# Nanobody variants against BolA-like protein 3

Target, BolA-like protein 3 from ticks (Ixodoidea): MSTMSRILTGFISRFQAFRFLSHEALETNGEKSLASILQQKFPEASNIQVKDISGGCGAMYEVYVQSSIFRNLPRVQQHRLVNEALKTEIQDMHGIRIATAVPDK

Starting nanobody, numbered sequentially along the chain: ELQLVESGGGLVQAGGSLTVSCAASGFTSSVLFEHWSRQAPGKERELVATIFSKGDTIYADTVKGRFTISRDNAKNTLYLQMNSLKPEDTAMYYCARIGSGPSSGLYWGQGTQVTVSG

Predicted structure:
């Protein structure tokens, strides 16, 4: 029994704590599926992270996409691209939190 | 097969105009959005313009007001009209199509070179 959903703090801490689950070791199938979809739709992304923040139920996710294609776009438009890329998948969720970044040169 | 073919690139003087196009064939999935991106030598690829399935658009700040993305659904062709070109716009320009569904990922064209001489 693992009740880790409330241990996470901050967006980056939650993704770093993802490795902390690694002796129970496993991304959920929902996390794996969503990460695969993001990789297909953002192949230039240098970093993609997905975390189920609903205790494994698949109801809520945090996603992080780092890609150079976001350079020169306002943050709101970066988030819009991710949201639109996941439009079909979001229909089955109660919520999604999106973070984006531009990699350093 | 699934193909995106860019065309219309070339050499143009600064201040000039050029239209590049991207013809699509073989696609069966619904389009979520399409975009033009570009890559200059020694730089990472960057997004230039996006058109969504409803027809609304976004642009990179560096091209806003000078470039226009559009789509002809009957011809299944994406366009980028580039006006007031600057040497900084010199790059390989790529079109891309992002489809719905988990197996309908990003599709790329081969690129078309735009060179703006000053």
């Amino acid at each position: 029994m693992s009740t880790m959903s409330r241990i996470l703090t901050g967006f980056i801490s939650r993704f770093q704590a993802f490795r902390f689950l690694s002796h129970e070791a496993l991304e959920t199938n929902g996390e794996k599926s969503l990460a695969s979809i993001l990789q297909q739709k953002f192949p230039e992304a240098s970093n993609i992270q997905v975390k189920d923040i609903s205790g494994g139920c698949g109801a809520m996710y945090e996603v992080y996409v780092q890609s150079s294609i976001f350079r020169n776009l306002p943050r709101v438009q970066q988030h819009r691209l991710v949201n639109e890329a996941l439009k079909t998948e979001i229909q089955d969720m109660h919520g999604i939190r999106i973070a984006t970044a531009v990699p350093d040169k | 097969e699934l193909q995106l073919v860019e065309s219309g690139g070339g050499l143009v003087q600064a201040g000039g105009s050029l239209t590049v196009s991207c013809a699509a064939s073989g696609f069966t999935s619904s389009v979520l959005f399409e975009h033009w991106s570009r890559q200059a030598p020694g730089k990472e690829r960057e997004l230039v313009a996006t058109i969504f399935s409803k027809g609304d658009t976004i642009y990179a700040d560096t091209v806003k007001g000078r470039f226009t993305i559009s789509r002809d659904n009957a011809k299944n062709t994406l366009y980028l009209q580039m006006n007031s070109l600057k040497p900084e716009d010199t790059a390989m320009y790529y079109c891309a199509r992002i489809g719905s569904g988990p197996s309908s990922g990003l599709y790329w064209g081969q690129g078309t070179q735009v060179t703006v001489s000053g």

All structures and binding outcomes here are computed predictions, not laboratory measurements.

## Mutant 1: G101S+G105P

In the binder's CDR3 loop, G101 grazes target K41 and E89, and G105 grazes target Q40 and K41. Does binding rise after G101S+G105P?

Yes, predicted binding rises, and this mutant becomes the working design. S101 only brushes target K41, as P105 does target Q40. Replacing flexible glycines may steady the loop, though neither change can be credited alone.

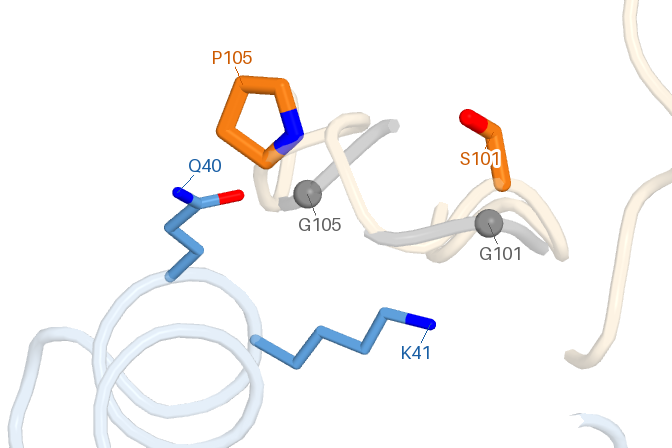
G101S+G105P beside target Q40 and K41, with old side chains in gray, new ones in orange and target residues in blue. These views use one predicted model apiece and draw its polar contacts as dashes; the description keeps to bonds found in a majority of the models.

## Mutant 2: P102E

Binder P102, in CDR3, rests against I37 in a target helix. Does P102E damage binding?

It doesn't; predicted binding is stable, and the working design keeps proline. E102 also lies against target I37, which suggests that the carbon stem of glutamate can stand in for the proline ring.

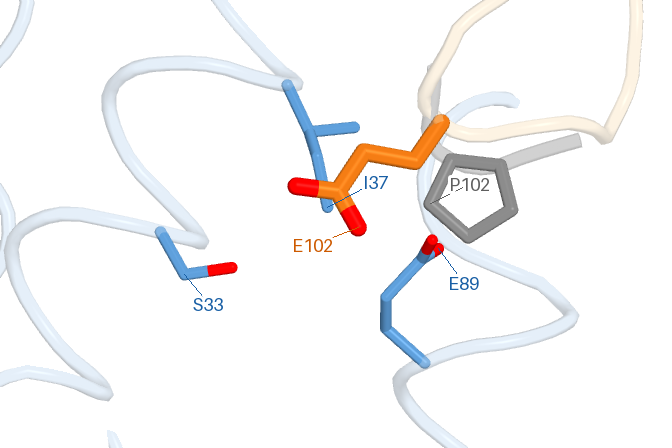
P102E with target S33, I37 and E89.

## Mutant 3: F33V

The ring of binder F33, in CDR1, covers L81, E84 and A85 on a target helix. What is the likely effect of F33V?

A large loss in binding is predicted, so F33 stays. Valine reaches only target E84. Binder L32 also loses target A85, and binder T50 and I58 lose target L81. The ring probably supports the packing of its neighbors as well as making its own contacts.

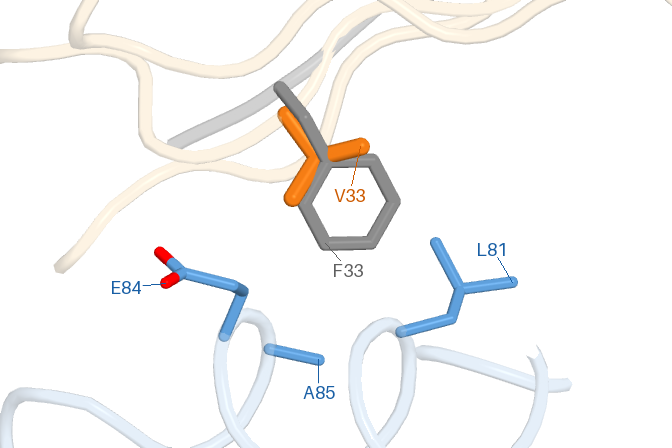
F33V with target L81, E84 and A85.

## Mutant 4: S100G

Binder S100, in CDR3, makes only glancing contact with target K41, T88 and E89. Where does S100G land relative to the working design?

It is predicted to be on par and is not adopted. Glycine still brushes target K41 and T88, and binder S101 gains a backbone hydrogen bond to that lysine. The side chain at position 100 seems to contribute little.

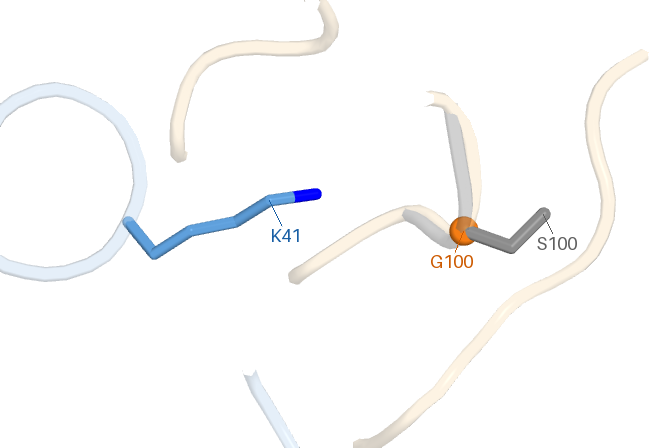
S100G near target K41, with the old binder laid onto the new pose.

## Mutant 5: F52N+I58W

In the binder's CDR2, F52 lies against target R80, L81 and E84, and I58 against target Q77 and L81. Does binding go down after F52N+I58W?

Yes, predicted binding goes down sharply, and the pair is dropped. The mutant cannot be placed reliably, so its contacts are unknown. Asparagine may leave the helix face uncovered, or tryptophan may crowd it; the two effects cannot be separated.

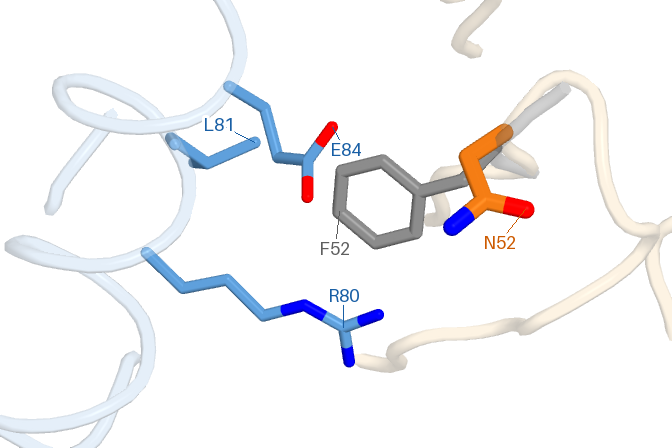
F52N near target R80, L81 and E84, with the mutant laid onto the earlier design's pose.

## Mutant 6: T50W

Binder T50, a small CDR2 residue, touches target L81. What does T50W do to binding?

It severely impairs predicted binding, and threonine stays. No dependable arrangement of the complex emerges. Because binder F33, F52 and I58 already surround the same leucine, there is probably no room for tryptophan's double ring.

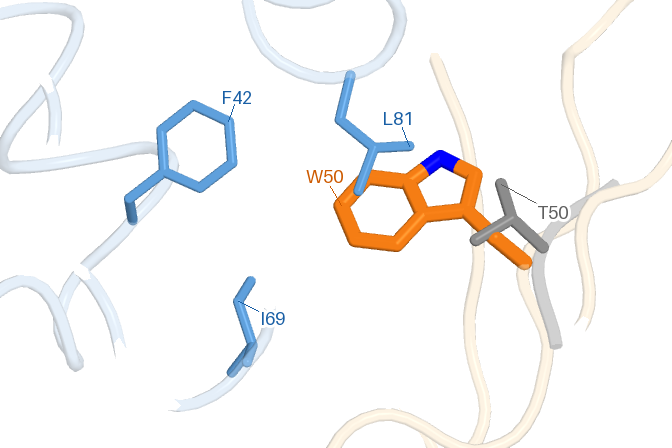
T50W with target F42, I69 and L81.

## Mutant 7: I98F+S100G

In CDR3, binder I98 leans on target K41, while S100 skims target K41, T88 and E89. Does binding rise after I98F+S100G?

No, predicted binding falls steeply, with no trustworthy pose, and neither change is kept. S100G alone is neutral in mutant 4, which points to I98F. A rigid aromatic ring may not fit the space that isoleucine occupies.

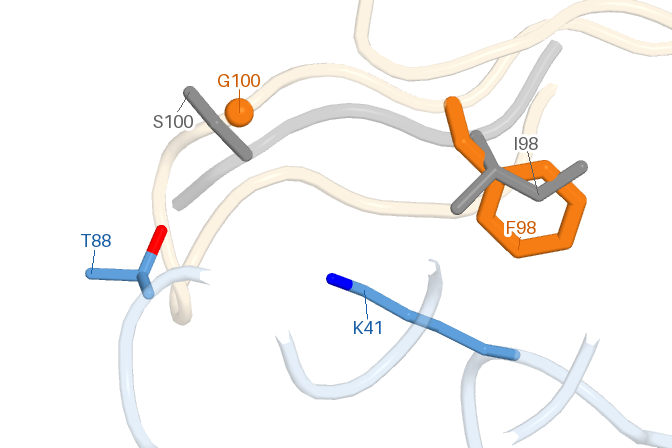
I98F+S100G with target K41 and T88.

## Mutant 8: P102S

Binder P102 sets its ring against target I37. Does P102S harm binding?

It doesn't; modelled binding holds steady, and proline is retained. Serine keeps the contact with target I37 and adds a hydrogen bond to target E89. That bond may merely offset the cost of displacing water or giving up proline's rigidity.

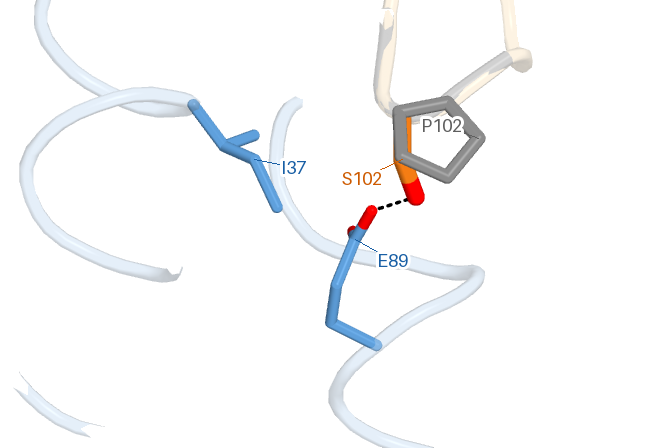
P102S with target I37 and E89.

## Mutant 9: L32Y+D56T

Binder L32, in CDR1, touches target A85, and binder D56, in CDR2, forms a salt bridge with target R80. What is the likely effect of L32Y+D56T?

A large loss in binding is expected, and both changes are discarded. The pose is too uncertain to show contacts. Threonine lacks the charge for a salt bridge, and tyrosine may be too bulky beside the helix, so either could be responsible.

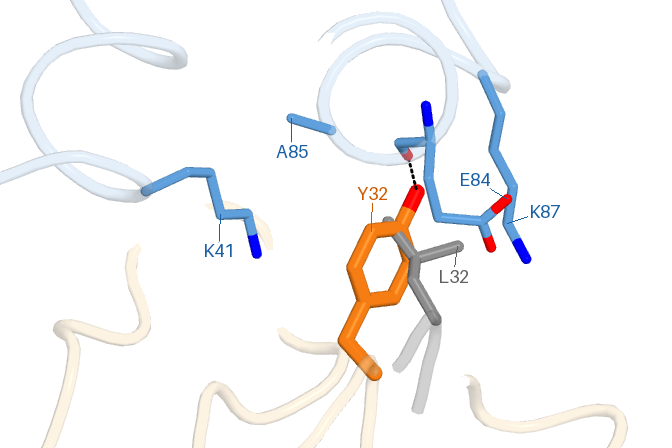
L32Y with target K41, E84, A85 and K87.

## Mutant 10: F33S

Binder F33 spans target L81, E84 and A85. Where does F33S land relative to the working design?

It lands below it in predicted binding and is set aside. Serine makes no lasting target contact. In the binder's framework, R45 loses its hydrogen bond to target S68, and L47 loses its backbone bond to target I69 and its packing with target L73. As with valine, removing the ring appears to loosen other parts of the interface.

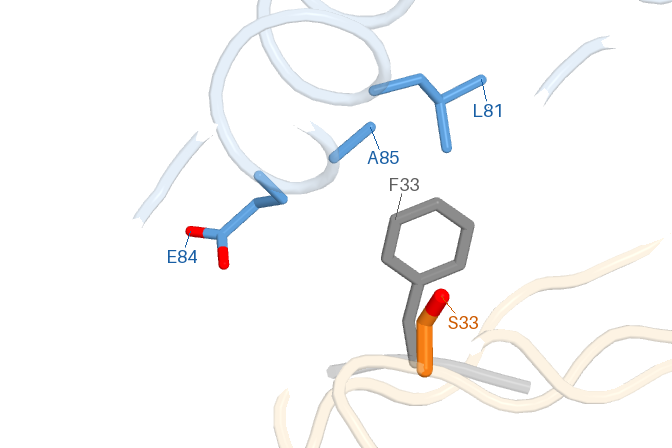
F33S with target L81, E84 and A85.

## Mutant 11: L106A

Binder L106, in CDR3, shares a backbone-to-backbone hydrogen bond with target Q40 and rests on target K41 and P43. Does binding go down after L106A?

No, predicted binding goes up instead, and L106A joins the working design. Alanine preserves those contacts, while binder S101 and S104 gain backbone hydrogen bonds to target K41. The smaller side chain may let the loop settle more closely around the target helix.

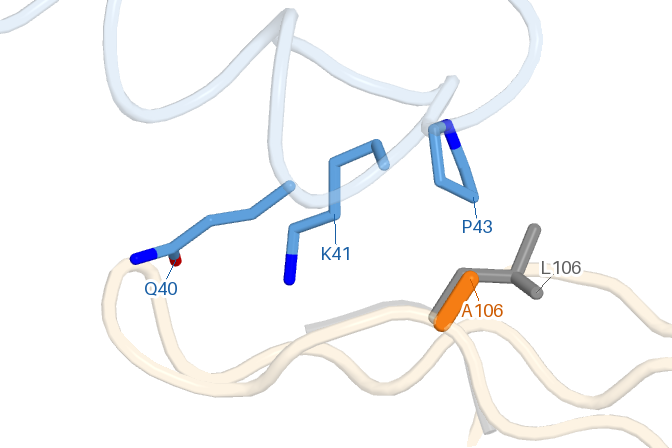
L106A with target Q40, K41 and P43.

## Mutant 12: S101N

Binder S101 now has a backbone hydrogen bond to target K41. What does S101N do to binding?

It leaves predicted binding essentially unchanged, so serine stays. Asparagine makes the same bond, probably because a main-chain interaction can be supplied equally well by either small polar residue.

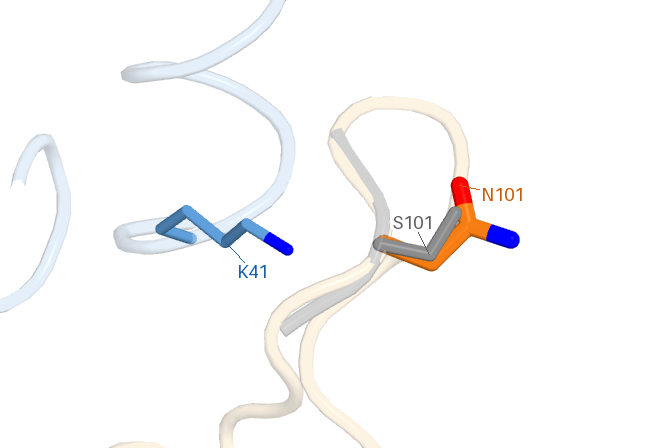
S101N with target K41.

## Mutant 13: F33I+F52D

Binder F33 and F52 both lie on target L81 and E84, with the first also reaching target A85 and the second target R80. Does binding rise after F33I+F52D?

No, computed binding falls a long way, and both rings are kept. The mutant has no reliable placement. Losing two aromatic surfaces plausibly weakens the packing, and aspartate may be repelled by target E84, but each change's share is unknown.

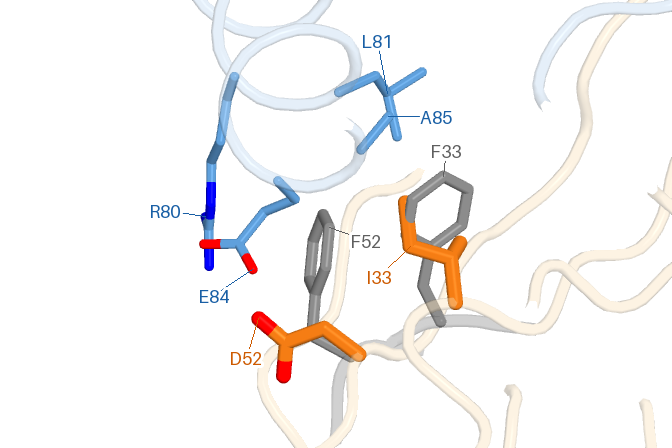
F33I+F52D with target R80, L81, E84 and A85.

## Mutant 14: D56T+S100W

Binder D56 pairs its charge with target R80, while binder S100 lightly touches target K41 and T88. Does D56T+S100W damage binding?

It does; predicted binding suffers badly, and the pair is rejected. T56 makes a hydrogen bond to target R80 in place of the salt bridge, and W100 still only grazes target K41 and T88. The lost charge pairing may explain the drop, although tryptophan's unused bulk could also contribute.

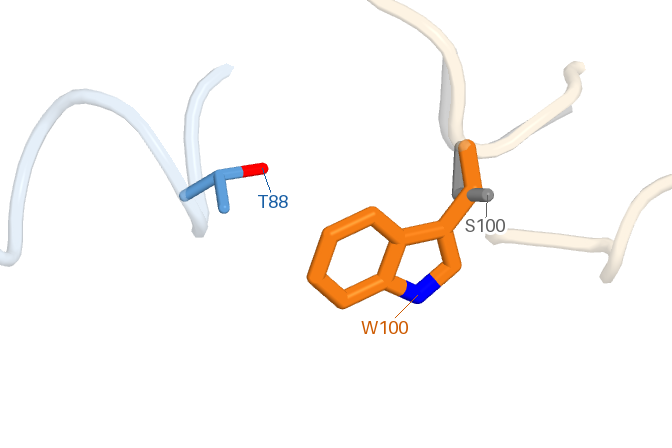
S100W with target T88.

## Mutant 15: L32N

Binder L32 makes a nonpolar contact with target A85. What is the likely effect of L32N?

A gain in binding is predicted, and L32N enters the working design. Asparagine hydrogen-bonds to the backbone of target E84. Binder I98 now meets target A85, and binder S100 gains a backbone hydrogen bond to target T88, though binder W108 loses target P43. The compact amide may secure CDR1 while making room for CDR3 against this helix.

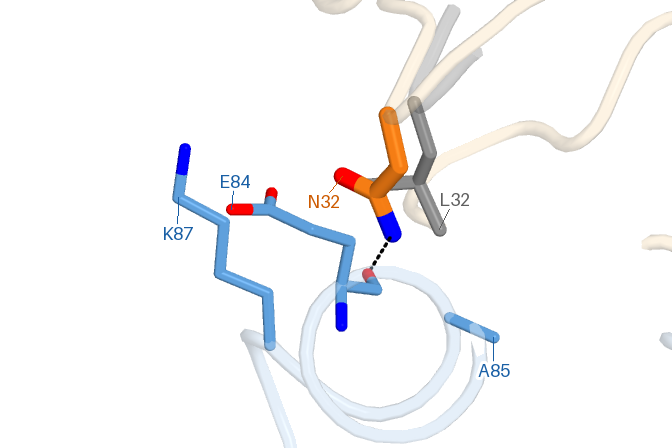
L32N with target E84, A85 and K87.

## Mutant 16: G99W+P105L

Binder G99 makes a backbone hydrogen bond to target K41, and binder P105 just reaches target Q40. Where does G99W+P105L land relative to the working design?

It is predicted to land below it and is not carried forward. W99 keeps the bond and L105 presses against target Q40. However, binder S101 and S104 lose their backbone bonds to target K41, as A106 does to target Q40. Extra bulk at either position may distort the loop.

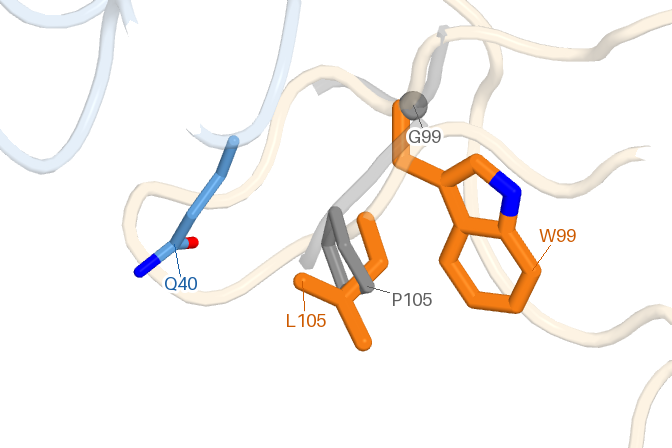
G99W+P105L with target Q40.

## Mutant 17: P102F

Binder P102 now nestles against both target I37 and E89. Does binding go down after P102F?

Yes, modelled binding goes down, so proline remains. Phenylalanine keeps the contact with target I37 but loses target E89, and a new hydrogen bond from binder N32 to the backbone of target A85 does not compensate. Since an earlier working design tolerates glutamate and serine here, the large ring is probably an awkward fit.

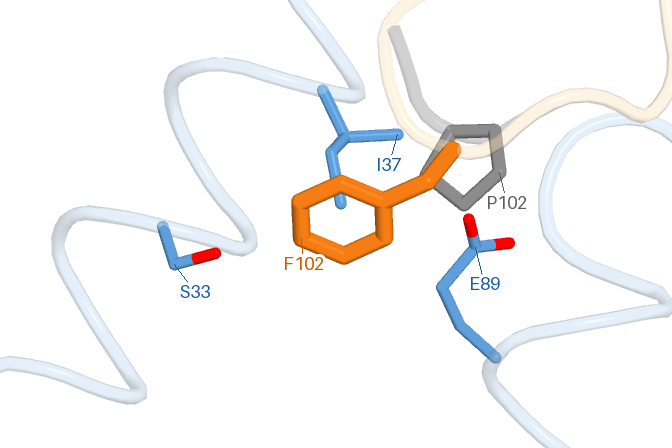
P102F with target S33, I37 and E89.

## Mutant 18: D56W+P105T

Binder D56 holds the salt bridge to target R80, and binder P105 skims target Q40. What does D56W+P105T do to binding?

It greatly impairs predicted binding, and the working design stands. W56 loses the bridge and merely brushes target E84, while T105 stays in slight contact with target Q40. Binder I98, S100 and S104 lose their contacts with target A85, T88 and K41, respectively. The missing charge is a plausible cause, but a looser loop without proline may also matter.

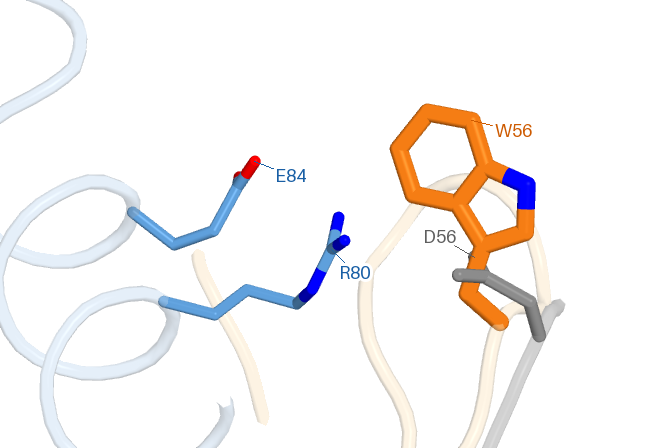
D56W with target R80 and E84.

## The final design

The best design overall is mutant 15, which carries L32N+G101S+G105P+L106A. It is predicted to bind far better than the starting nanobody, and its interface is modelled with confidence.

Final sequence: ELQLVESGGGLVQAGGSLTVSCAASGFTSSVNFEHWSRQAPGKERELVATIFSKGDTIYADTVKGRFTISRDNAKNTLYLQMNSLKPEDTAMYYCARIGSSPSSPAYWGQGTQVTVSG

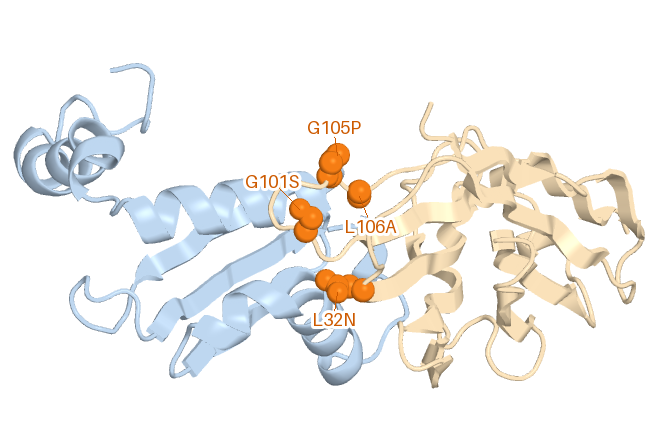
The whole final complex, with the target in pale blue, the binder in pale orange and side chains that differ from the start as orange spheres.

## What this target wants from a binder

The predictions favor a closely fitted, mostly hydrophobic patch around target L81, built from aromatic binder F33 and F52, aliphatic L47 and I58, and small T50. Single changes support keeping the ring at 33 and avoiding bulk at 50; the evidence for F52 and I58 comes from paired changes.

At the edges of that patch, polar partners are favored. Binder N32 bonds to the backbone of target E84, and acidic D56 pairs with target R80. Every mutant lacking D56 fares much worse, although each carries a second change. Binder framework residues 44 to 47, 61 and 62 add contacts along target S68 to P74, including a salt bridge from binder E44 to target R71, but their preferences are untested.

Around target Q40 and K41, the predictions favor a CDR3 of compact residues that bond through the backbone, as G99, S101, S104 and A106 do. Binder positions 100 to 102 tolerate some small or polar replacements without benefit. The main things to avoid are stripping the aromatic rings, removing the charge at 56 and adding large side chains to the interface: every mutant that introduces an aromatic residue, alone or in a pair, is predicted to bind less well.